Design review of a minibinder against a Streptomyces anti-sigma factor antagonist

The starting design is an 80-residue, three-helix minibinder, with all three helices touching its target, an anti-sigma factor antagonist from Streptomyces.

Target sequence: MTDVPATLHLTVHHPRPGLAIATVAGDMDTRTADTLRREASGIIEQGCPHLVLDLAQVGFCDSAGLSALIGLWHATQALGGALGLADVPDRLMRMLVLTGVDAVLPVHANAAEALTTMTHGPSTSTAAHGSITHPSAGDGSGEPTGV

Starting binder sequence: MRRREEEDEEEERLLERLQKVKDRLKKEFGGEDVRELRRIIQSFIKDMAEADRNGGEEEDHLRAFKKYIEDLKELLERNR

Computed backbone of the complex, before any changes:
Amino acid sequence: MTDVPATLHLTVHHPRPGLAIATVAGDMDTRTADTLRREASGIIEQGCPHLVLDLAQVGFCDSAGLSALIGLWHATQALGGALGLADVPDRLMRMLVLTGVDAVLPVHANAAEALTTMTHGPSTSTAAHGSITHPSAGDGSGEPTGV
Amino acid sequence: MRRREEEDEEEERLLERLQKVKDRLKKEFGGEDVRELRRIIQSFIKDMAEADRNGGEEEDHLRAFKKYIEDLKELLERNR
Repeated sequence: MTDVPATLHLTVHHPRPGLAIATVAGDMDTRTADTLRREASGIIEQGCPHLVLDLAQVGFCDSAGLSALIGLWHATQALGGALGLADVPDRLMRMLVLTGVDAVLPVHANAAEALTTMTHGPSTSTAAHGSITHPSAGDGSGEPTGV
Repeated sequence: MRRREEEDEEEERLLERLQKVKDRLKKEFGGEDVRELRRIIQSFIKDMAEADRNGGEEEDHLRAFKKYIEDLKELLERNR
């Protein structure tokens, strides 16, 4: 195992509060899905309900990888966040489009675009009246508490 | 790796079947029944999430793909 990438690795950084970008390296398949699920869920549960997965270094992805991504999406939704994908490999992109899962797993050209979109895109938590024009202050909205 | 090859072959066949159904959908489905298509997609997402949550076998994932293909075929038959 010394020179063959038989595992999956996440390198994480936090460009802003509540959002993490994780660069995924390796394959996303039956043998690695548990590692992906566990490590990314940990990031989400530690206070980053918004997660970007940068997949530029992912070699292969099968249905187990896709299933894990869907599970992670649910985890972000449970905390009012979102999951975005960047630099998606061709095979995974084909699966997302054929299954329609790209409707809930937005795909971006790169992590910087994902970050921009997830910061400024339509928010499920702030779709109510009056808050969209400035940062959550101003009209005394009742959303200062998260769960 | 040997299970990976078997999964890749079955998965590839399902993706090819799915591609054909989606091509028919684009030609025969004018987009008026987007609500039902969205429901079918959400059902697939739910099945895959449940399979993942329970640590399901590869067969559970393939079963979700097969059901999704059948749901789309039924949509095509209903809206001809």

The binder's first helix runs from the target's Thr30, Phe60 and Asp62, past Arg91 and Arg94, to Met95 and Leu98. Its second lies against Leu66, Ile70 and Val101 and reaches Arg37, while its third meets Ser63, Ala64, Ser67 and Thr99. All structures and binding effects here, however plausible, are computed and have not been measured.

The first trial pairs R4I with E12Q. The binder's Arg4 only grazes the target's Arg31, while Glu12 forms salt bridges with the target's Arg91 and Arg94. Together the swaps lower predicted affinity sharply, and the variant cannot be placed reliably on the target. Losing the charge that matches those arginines is a plausible cause, though neither swap is tested alone.

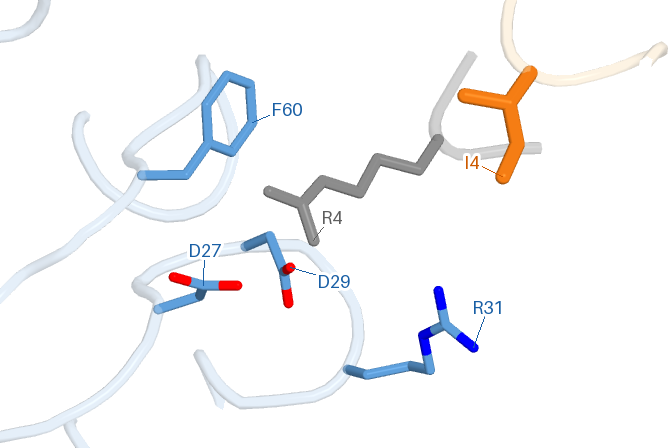
R4I near the target's Asp27, Asp29, Arg31 and Phe60, with the variant overlaid on the earlier pose, the old side chain gray, the new one orange and target residues blue. Only one of the repeated predictions is pictured each time, with dashes for its possible hydrogen bonds; only those that persist from model to model count as bonds in the text.

The next trial combines E11N and L15K. The binder's Glu11 packs against the target's Asp62 and Ser63, hydrogen-bonds to Ser63 and pairs with Arg91, while Leu15 rests on Met95 and Leu98. The result is predicted to be a far looser binder than the running best. The pose changes, and neither new residue keeps a steady contact. Asparagine is shorter than glutamate and uncharged, and lysine brings charge to a greasy patch, so either could be responsible.

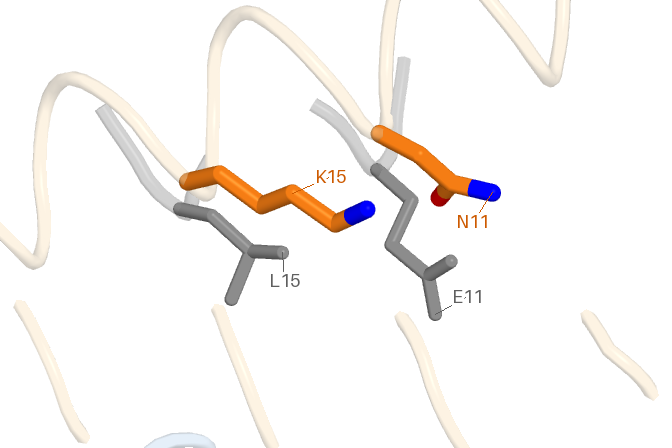
E11N and L15K, with the earlier binder overlaid on the variant's pose and no target residue near enough to draw.

L15S alters only the leucine that lies on the target's Met95 and Leu98. The modelled complex binds far less tightly than the running best. The binder again sits differently, and Ser15 has no lasting contact. A small polar side chain cannot cover this hydrophobic patch, which suggests that Leu15 anchors the first helix.

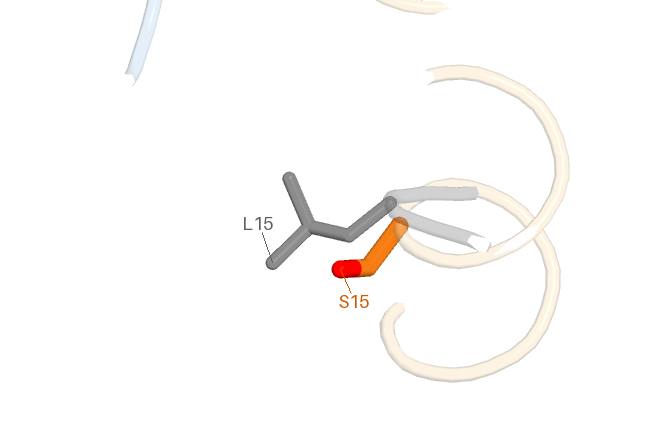
L15S, with the earlier binder overlaid on the variant's pose and no target residue near enough to draw.

M1Q comes with I41E. The binder's Met1 has no steady contact, and Ile41 packs against the target's Gly100. With both swaps introduced, binding is expected to weaken greatly. The pose shifts, Gln1 stays free, and Glu41 lies against the target's His74. The binder's His61 gains a hydrogen bond to the target's Ser63, but Glu11 stops packing on Asp62 and Ser63. Placing a charge where a nonpolar contact was is the likelier cause, though I41E is not isolated.

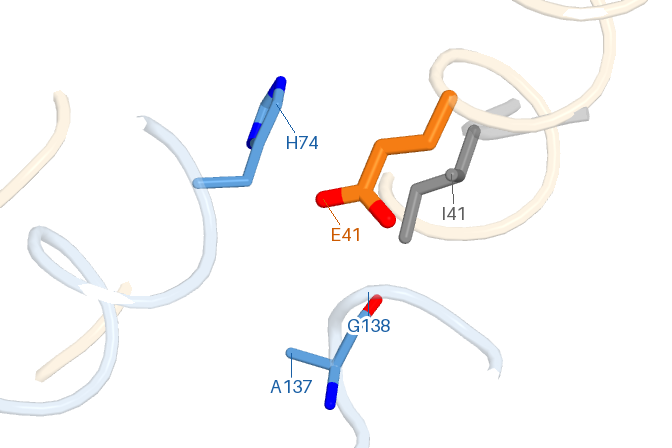
I41E with the target's His74, Ala137 and Gly138, the earlier binder overlaid on the variant's pose.

Another trial joins D8L and H61L. The binder's Asp8 lies on the target's Phe60, and His61 packs against Ser63, Ala64 and Ser67, hydrogen-bonding to Ser67. These swaps raise predicted affinity, and the variant becomes the running best. Leu8 keeps the Phe60 contact, while Leu61 keeps Ser63 and Ala64 but gives up Ser67. The binder's Phe65 now reaches Ser63, and Met48 loses its backbone hydrogen bond to Ser67. Leucine probably suits an aromatic ring better than aspartate does, and may also sit well on Ala64, but the credit cannot be divided.

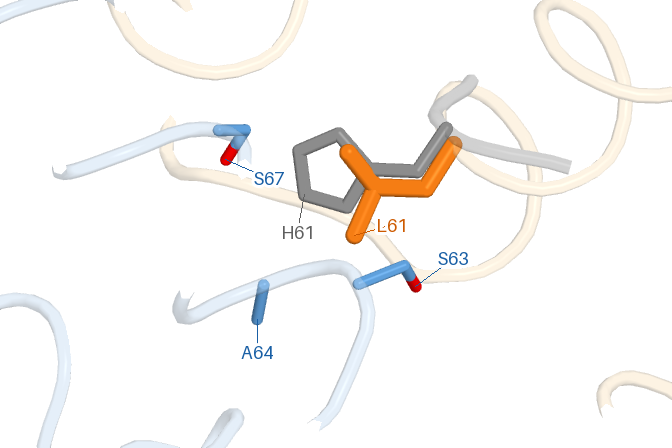
H61L with the target's Ser63, Ala64 and Ser67.

E7F is tried on this new background, where the binder's Glu7 has no steady contact, although in the starting design it hydrogen-bonded to the target's Thr30 and lay near Asp62. The variant is predicted to be a tighter binder and takes over as the running best, carrying D8L and H61L with it. Phe7 packs against Thr30 and Asp62, and the binder's Met48 and Asp52 regain backbone hydrogen bonds to the target's Ser67. The ring likely helps by adding contact area while removing a negative charge near Asp62.

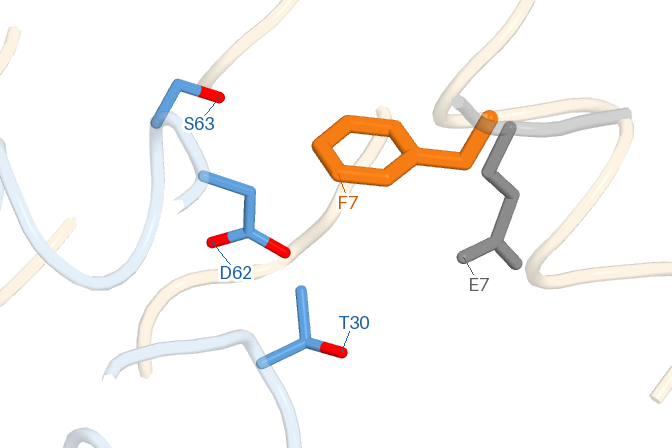
E7F with the target's Thr30, Asp62 and Ser63.

L61A shortens the binder's side chain on the target's Ser63 and Ala64. The computed complex binds less tightly than the running best. Ala61 reaches only Ser63. The binder's Phe65 gains contact with the target's Leu66, but Met48 leaves Ser63 and Glu58 comes near the like-charged Asp62. Leucine's bulk seems useful for filling the space over Ala64.

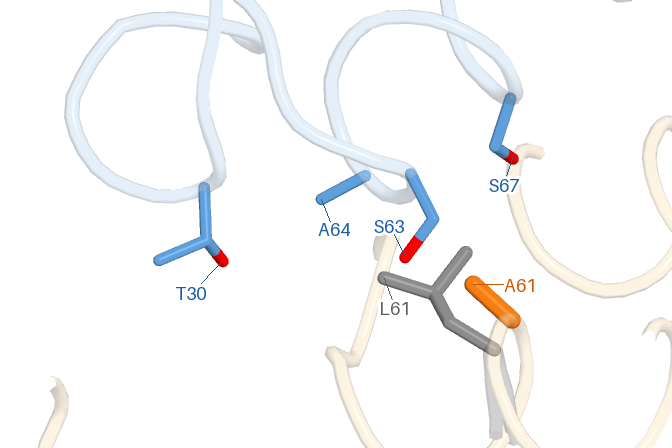
L61A with the target's Thr30, Ser63, Ala64 and Ser67.

E12P replaces the glutamate that pairs with the target's Arg91 and Arg94. If it is introduced, binding is predicted to weaken greatly. Pro12 makes no steady contact. The binder's Arg4 and Leu15 lose their packing on the target's Asp29 and Arg94 respectively, although Glu58 gains some on Thr30. Both replacements tried for Glu12 remove its charge, which points to the salt bridges, but proline may also distort the helix.

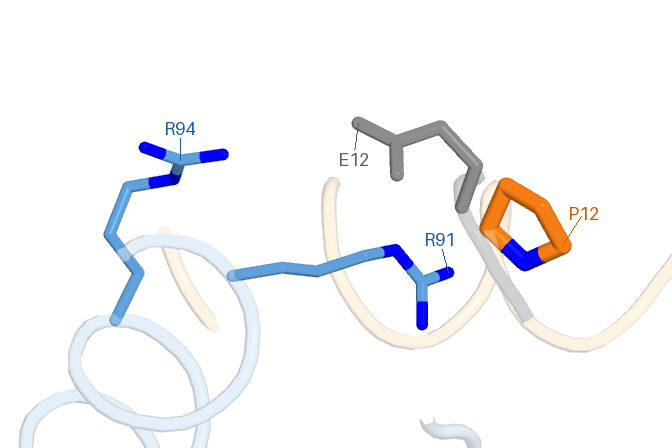
E12P with the target's Arg91 and Arg94.

F7H and L18H are tried together. The binder's Phe7 covers the target's Thr30 and Asp62, and Leu18 touches Leu98. The pair lowers predicted affinity sharply, leaving no trustworthy pose from which to read contacts. Histidine is more polar than either residue it replaces and may weaken the packing at one site or both.

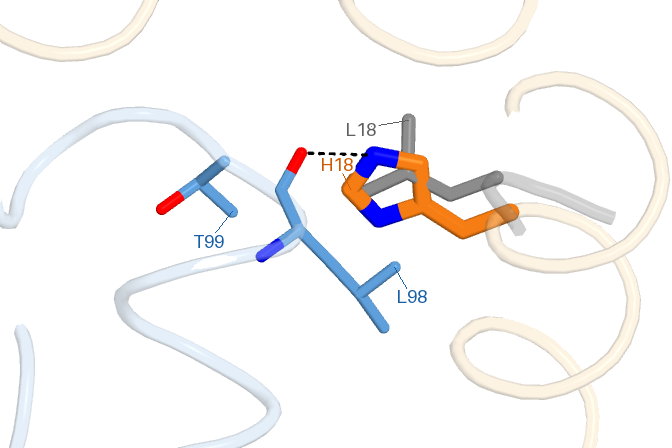
L18H with the target's Leu98 and Thr99.

K22R changes a binder lysine that leans on the target's Leu98. The variant is predicted to be about as tight a binder as the running best and is not kept. Arg22 retains the packing and adds hydrogen bonds to the backbone of the target's Val97 and Leu98. At the edge of the interface, these may do little more than replace bonds to water.

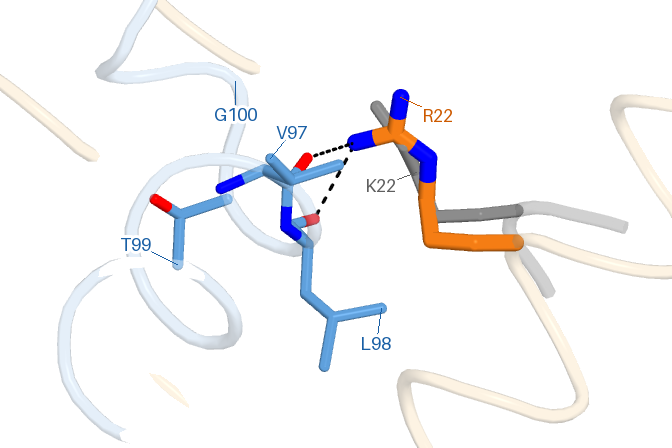
K22R with the target's Val97, Leu98, Thr99 and Gly100.

L18I reshapes another binder side chain on the target's Leu98. The modelled complex binds about as tightly as the running best, which stays in place. Ile18 keeps the contact, the binder's Leu8 reaches the target's Asp62, and Lys22 and Tyr68 hydrogen-bond to the backbone of Val97 and Leu98 respectively. Similar size and hydrophobicity probably matter more here than the branching.

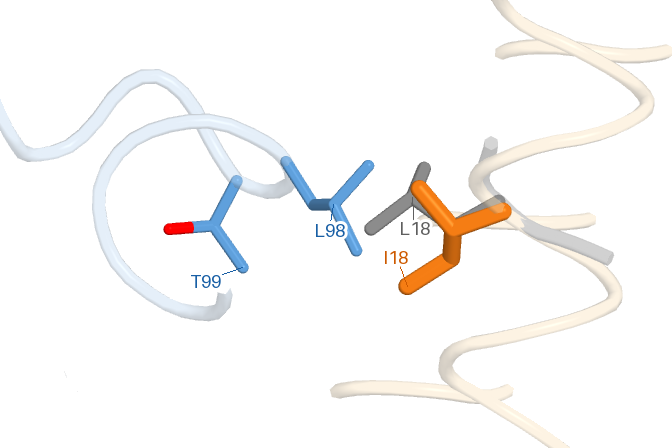
L18I with the target's Leu98 and Thr99.

E74A alters a glutamate in the binder's third helix that has no steady target contact. With this swap, binding is expected to stay about the same, and it is not adopted. Ala74 makes no contact either, consistent with a position outside the interface.

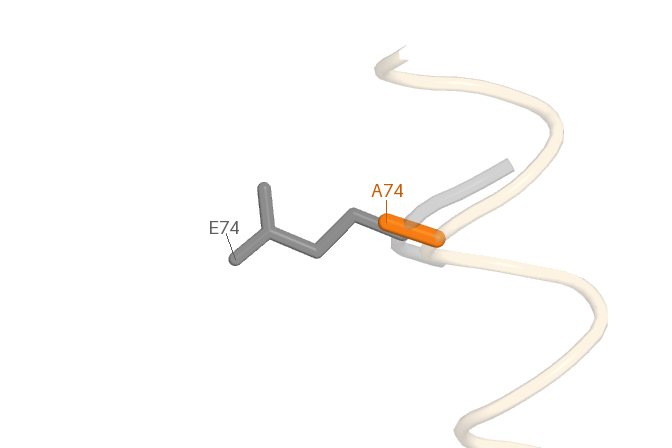
E74A, with no target residue near enough to draw.

K22H returns to the binder's lysine beside the target's Leu98. It leaves predicted affinity essentially unchanged and is set aside. His22 still packs on Leu98, so this position appears to accept varied side chains. The binder's Leu15 loses its contacts with Arg94 and Leu98, and the contacts do not explain why that costs so little.

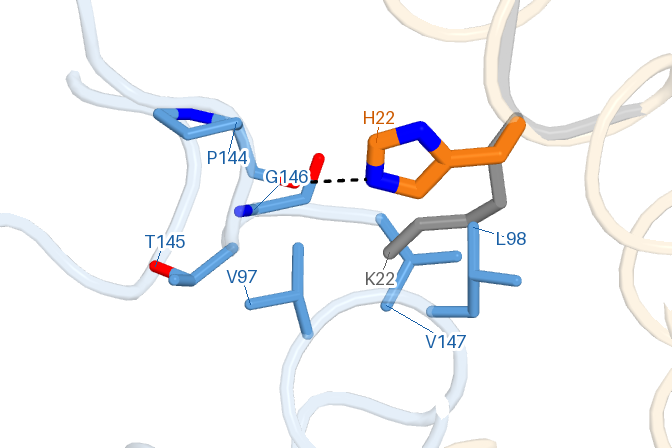
K22H with the target's Val97, Leu98 and Pro144 through Val147, the earlier binder overlaid on the variant's pose.

K22R is then combined with E58M. The binder's Lys22 rests on the target's Leu98, and Glu58 merely brushes Thr30. The result is predicted to match the running best and does not replace it. Arg22 repeats its hydrogen bonds to the target's backbone, and Met58 packs on Thr30. The binder's Leu8 gains contact with Asp62, while Leu15 loses Leu98. Since K22R alone is neutral, the methionine seems to add little.

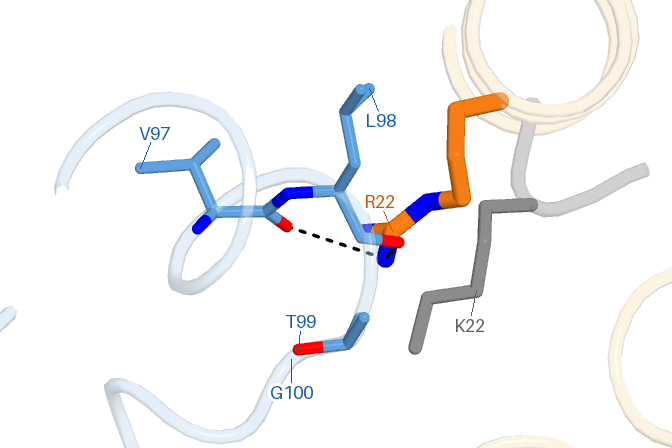
K22R with the target's Val97, Leu98, Thr99 and Gly100.

R4Y is paired with G55R. In the running best, the binder's Arg4 forms salt bridges with the target's Asp29 and Asp62, hydrogen-bonds to Thr30 and sits near the like-charged Arg31. The binder's Gly55, in a loop, has no steady contact. The computed complex binds about as tightly as the running best, and neither swap is kept. Tyr4 packs on Thr30 and hydrogen-bonds to Asp62, while Arg55 pairs with the target's Asp34. Gains and losses may cancel, or neither site may contribute much.

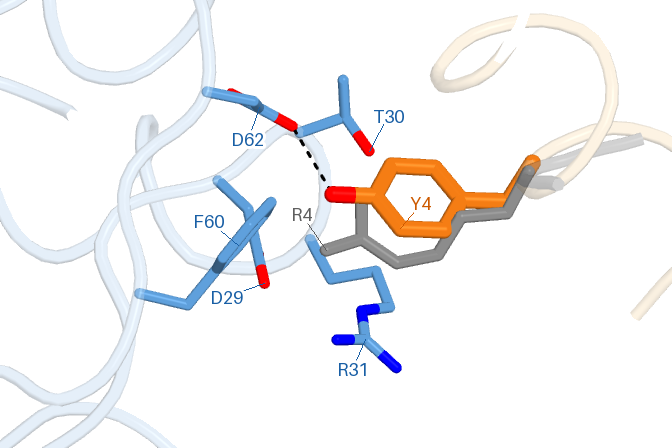
R4Y with the target's Asp29, Thr30, Arg31, Phe60 and Asp62.

G55R is also tried with E74A, changing binder residues that both lack steady contacts. Binding is expected to stay about the same, and the running best stands. Ala74 remains free, Arg55 only skims the target's Asp34 and Arg37, and the binder's Arg4 stops packing on Asp29. The salt bridge from Arg55 does not recur, so it is probably not dependable.

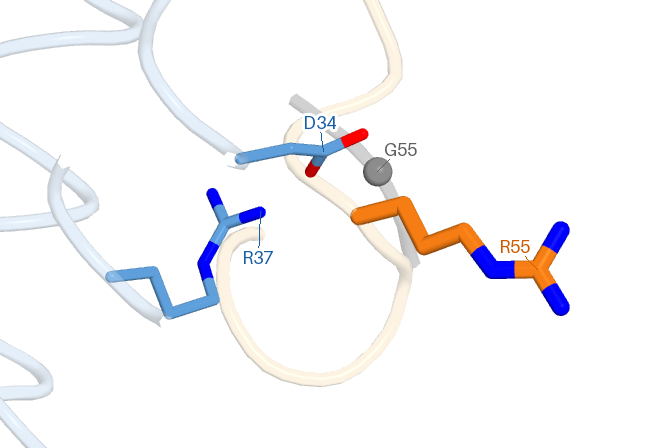
G55R with the target's Asp34 and Arg37.

The best design overall carries E7F, D8L and H61L. It is predicted to bind more tightly than the starting design, with a confidently modelled interface.

Final binder sequence: MRRREEFLEEEERLLERLQKVKDRLKKEFGGEDVRELRRIIQSFIKDMAEADRNGGEEEDLLRAFKKYIEDLKELLERNR

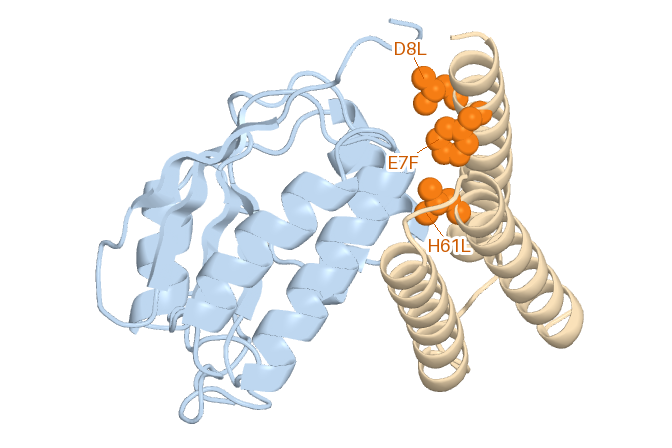
The whole final complex, with the target pale blue, the binder pale orange and the side chains that differ from the start as orange spheres.

Against this target, the predictions favor a first helix that combines nonpolar packing with well-placed acids. That means phenylalanine at binder position 7 over the target's Thr30 and Asp62, leucine at 15 on Met95 and Leu98, and leucine or isoleucine at 18. They favor keeping Glu11 and Glu12 opposite the target's Arg91 and Arg94, although neither charge is tested cleanly. Leucine at 61 is preferred to alanine over Ser63 and Ala64, while the support for Leu8 on Phe60 and Ile41 on Gly100 comes only from paired swaps. The binder's Phe44, Ile45, Met48, Asp52, Phe65 and Tyr68 complete the modelled interface but are untested.

The predictions argue against polar or charged residues at the nonpolar contacts, most clearly at binder position 15, and against proline at 12. Positions 22 and 74, and probably 4, 55 and 58, allow more freedom, but the extra contacts tried around the rim bring no clear predicted gain.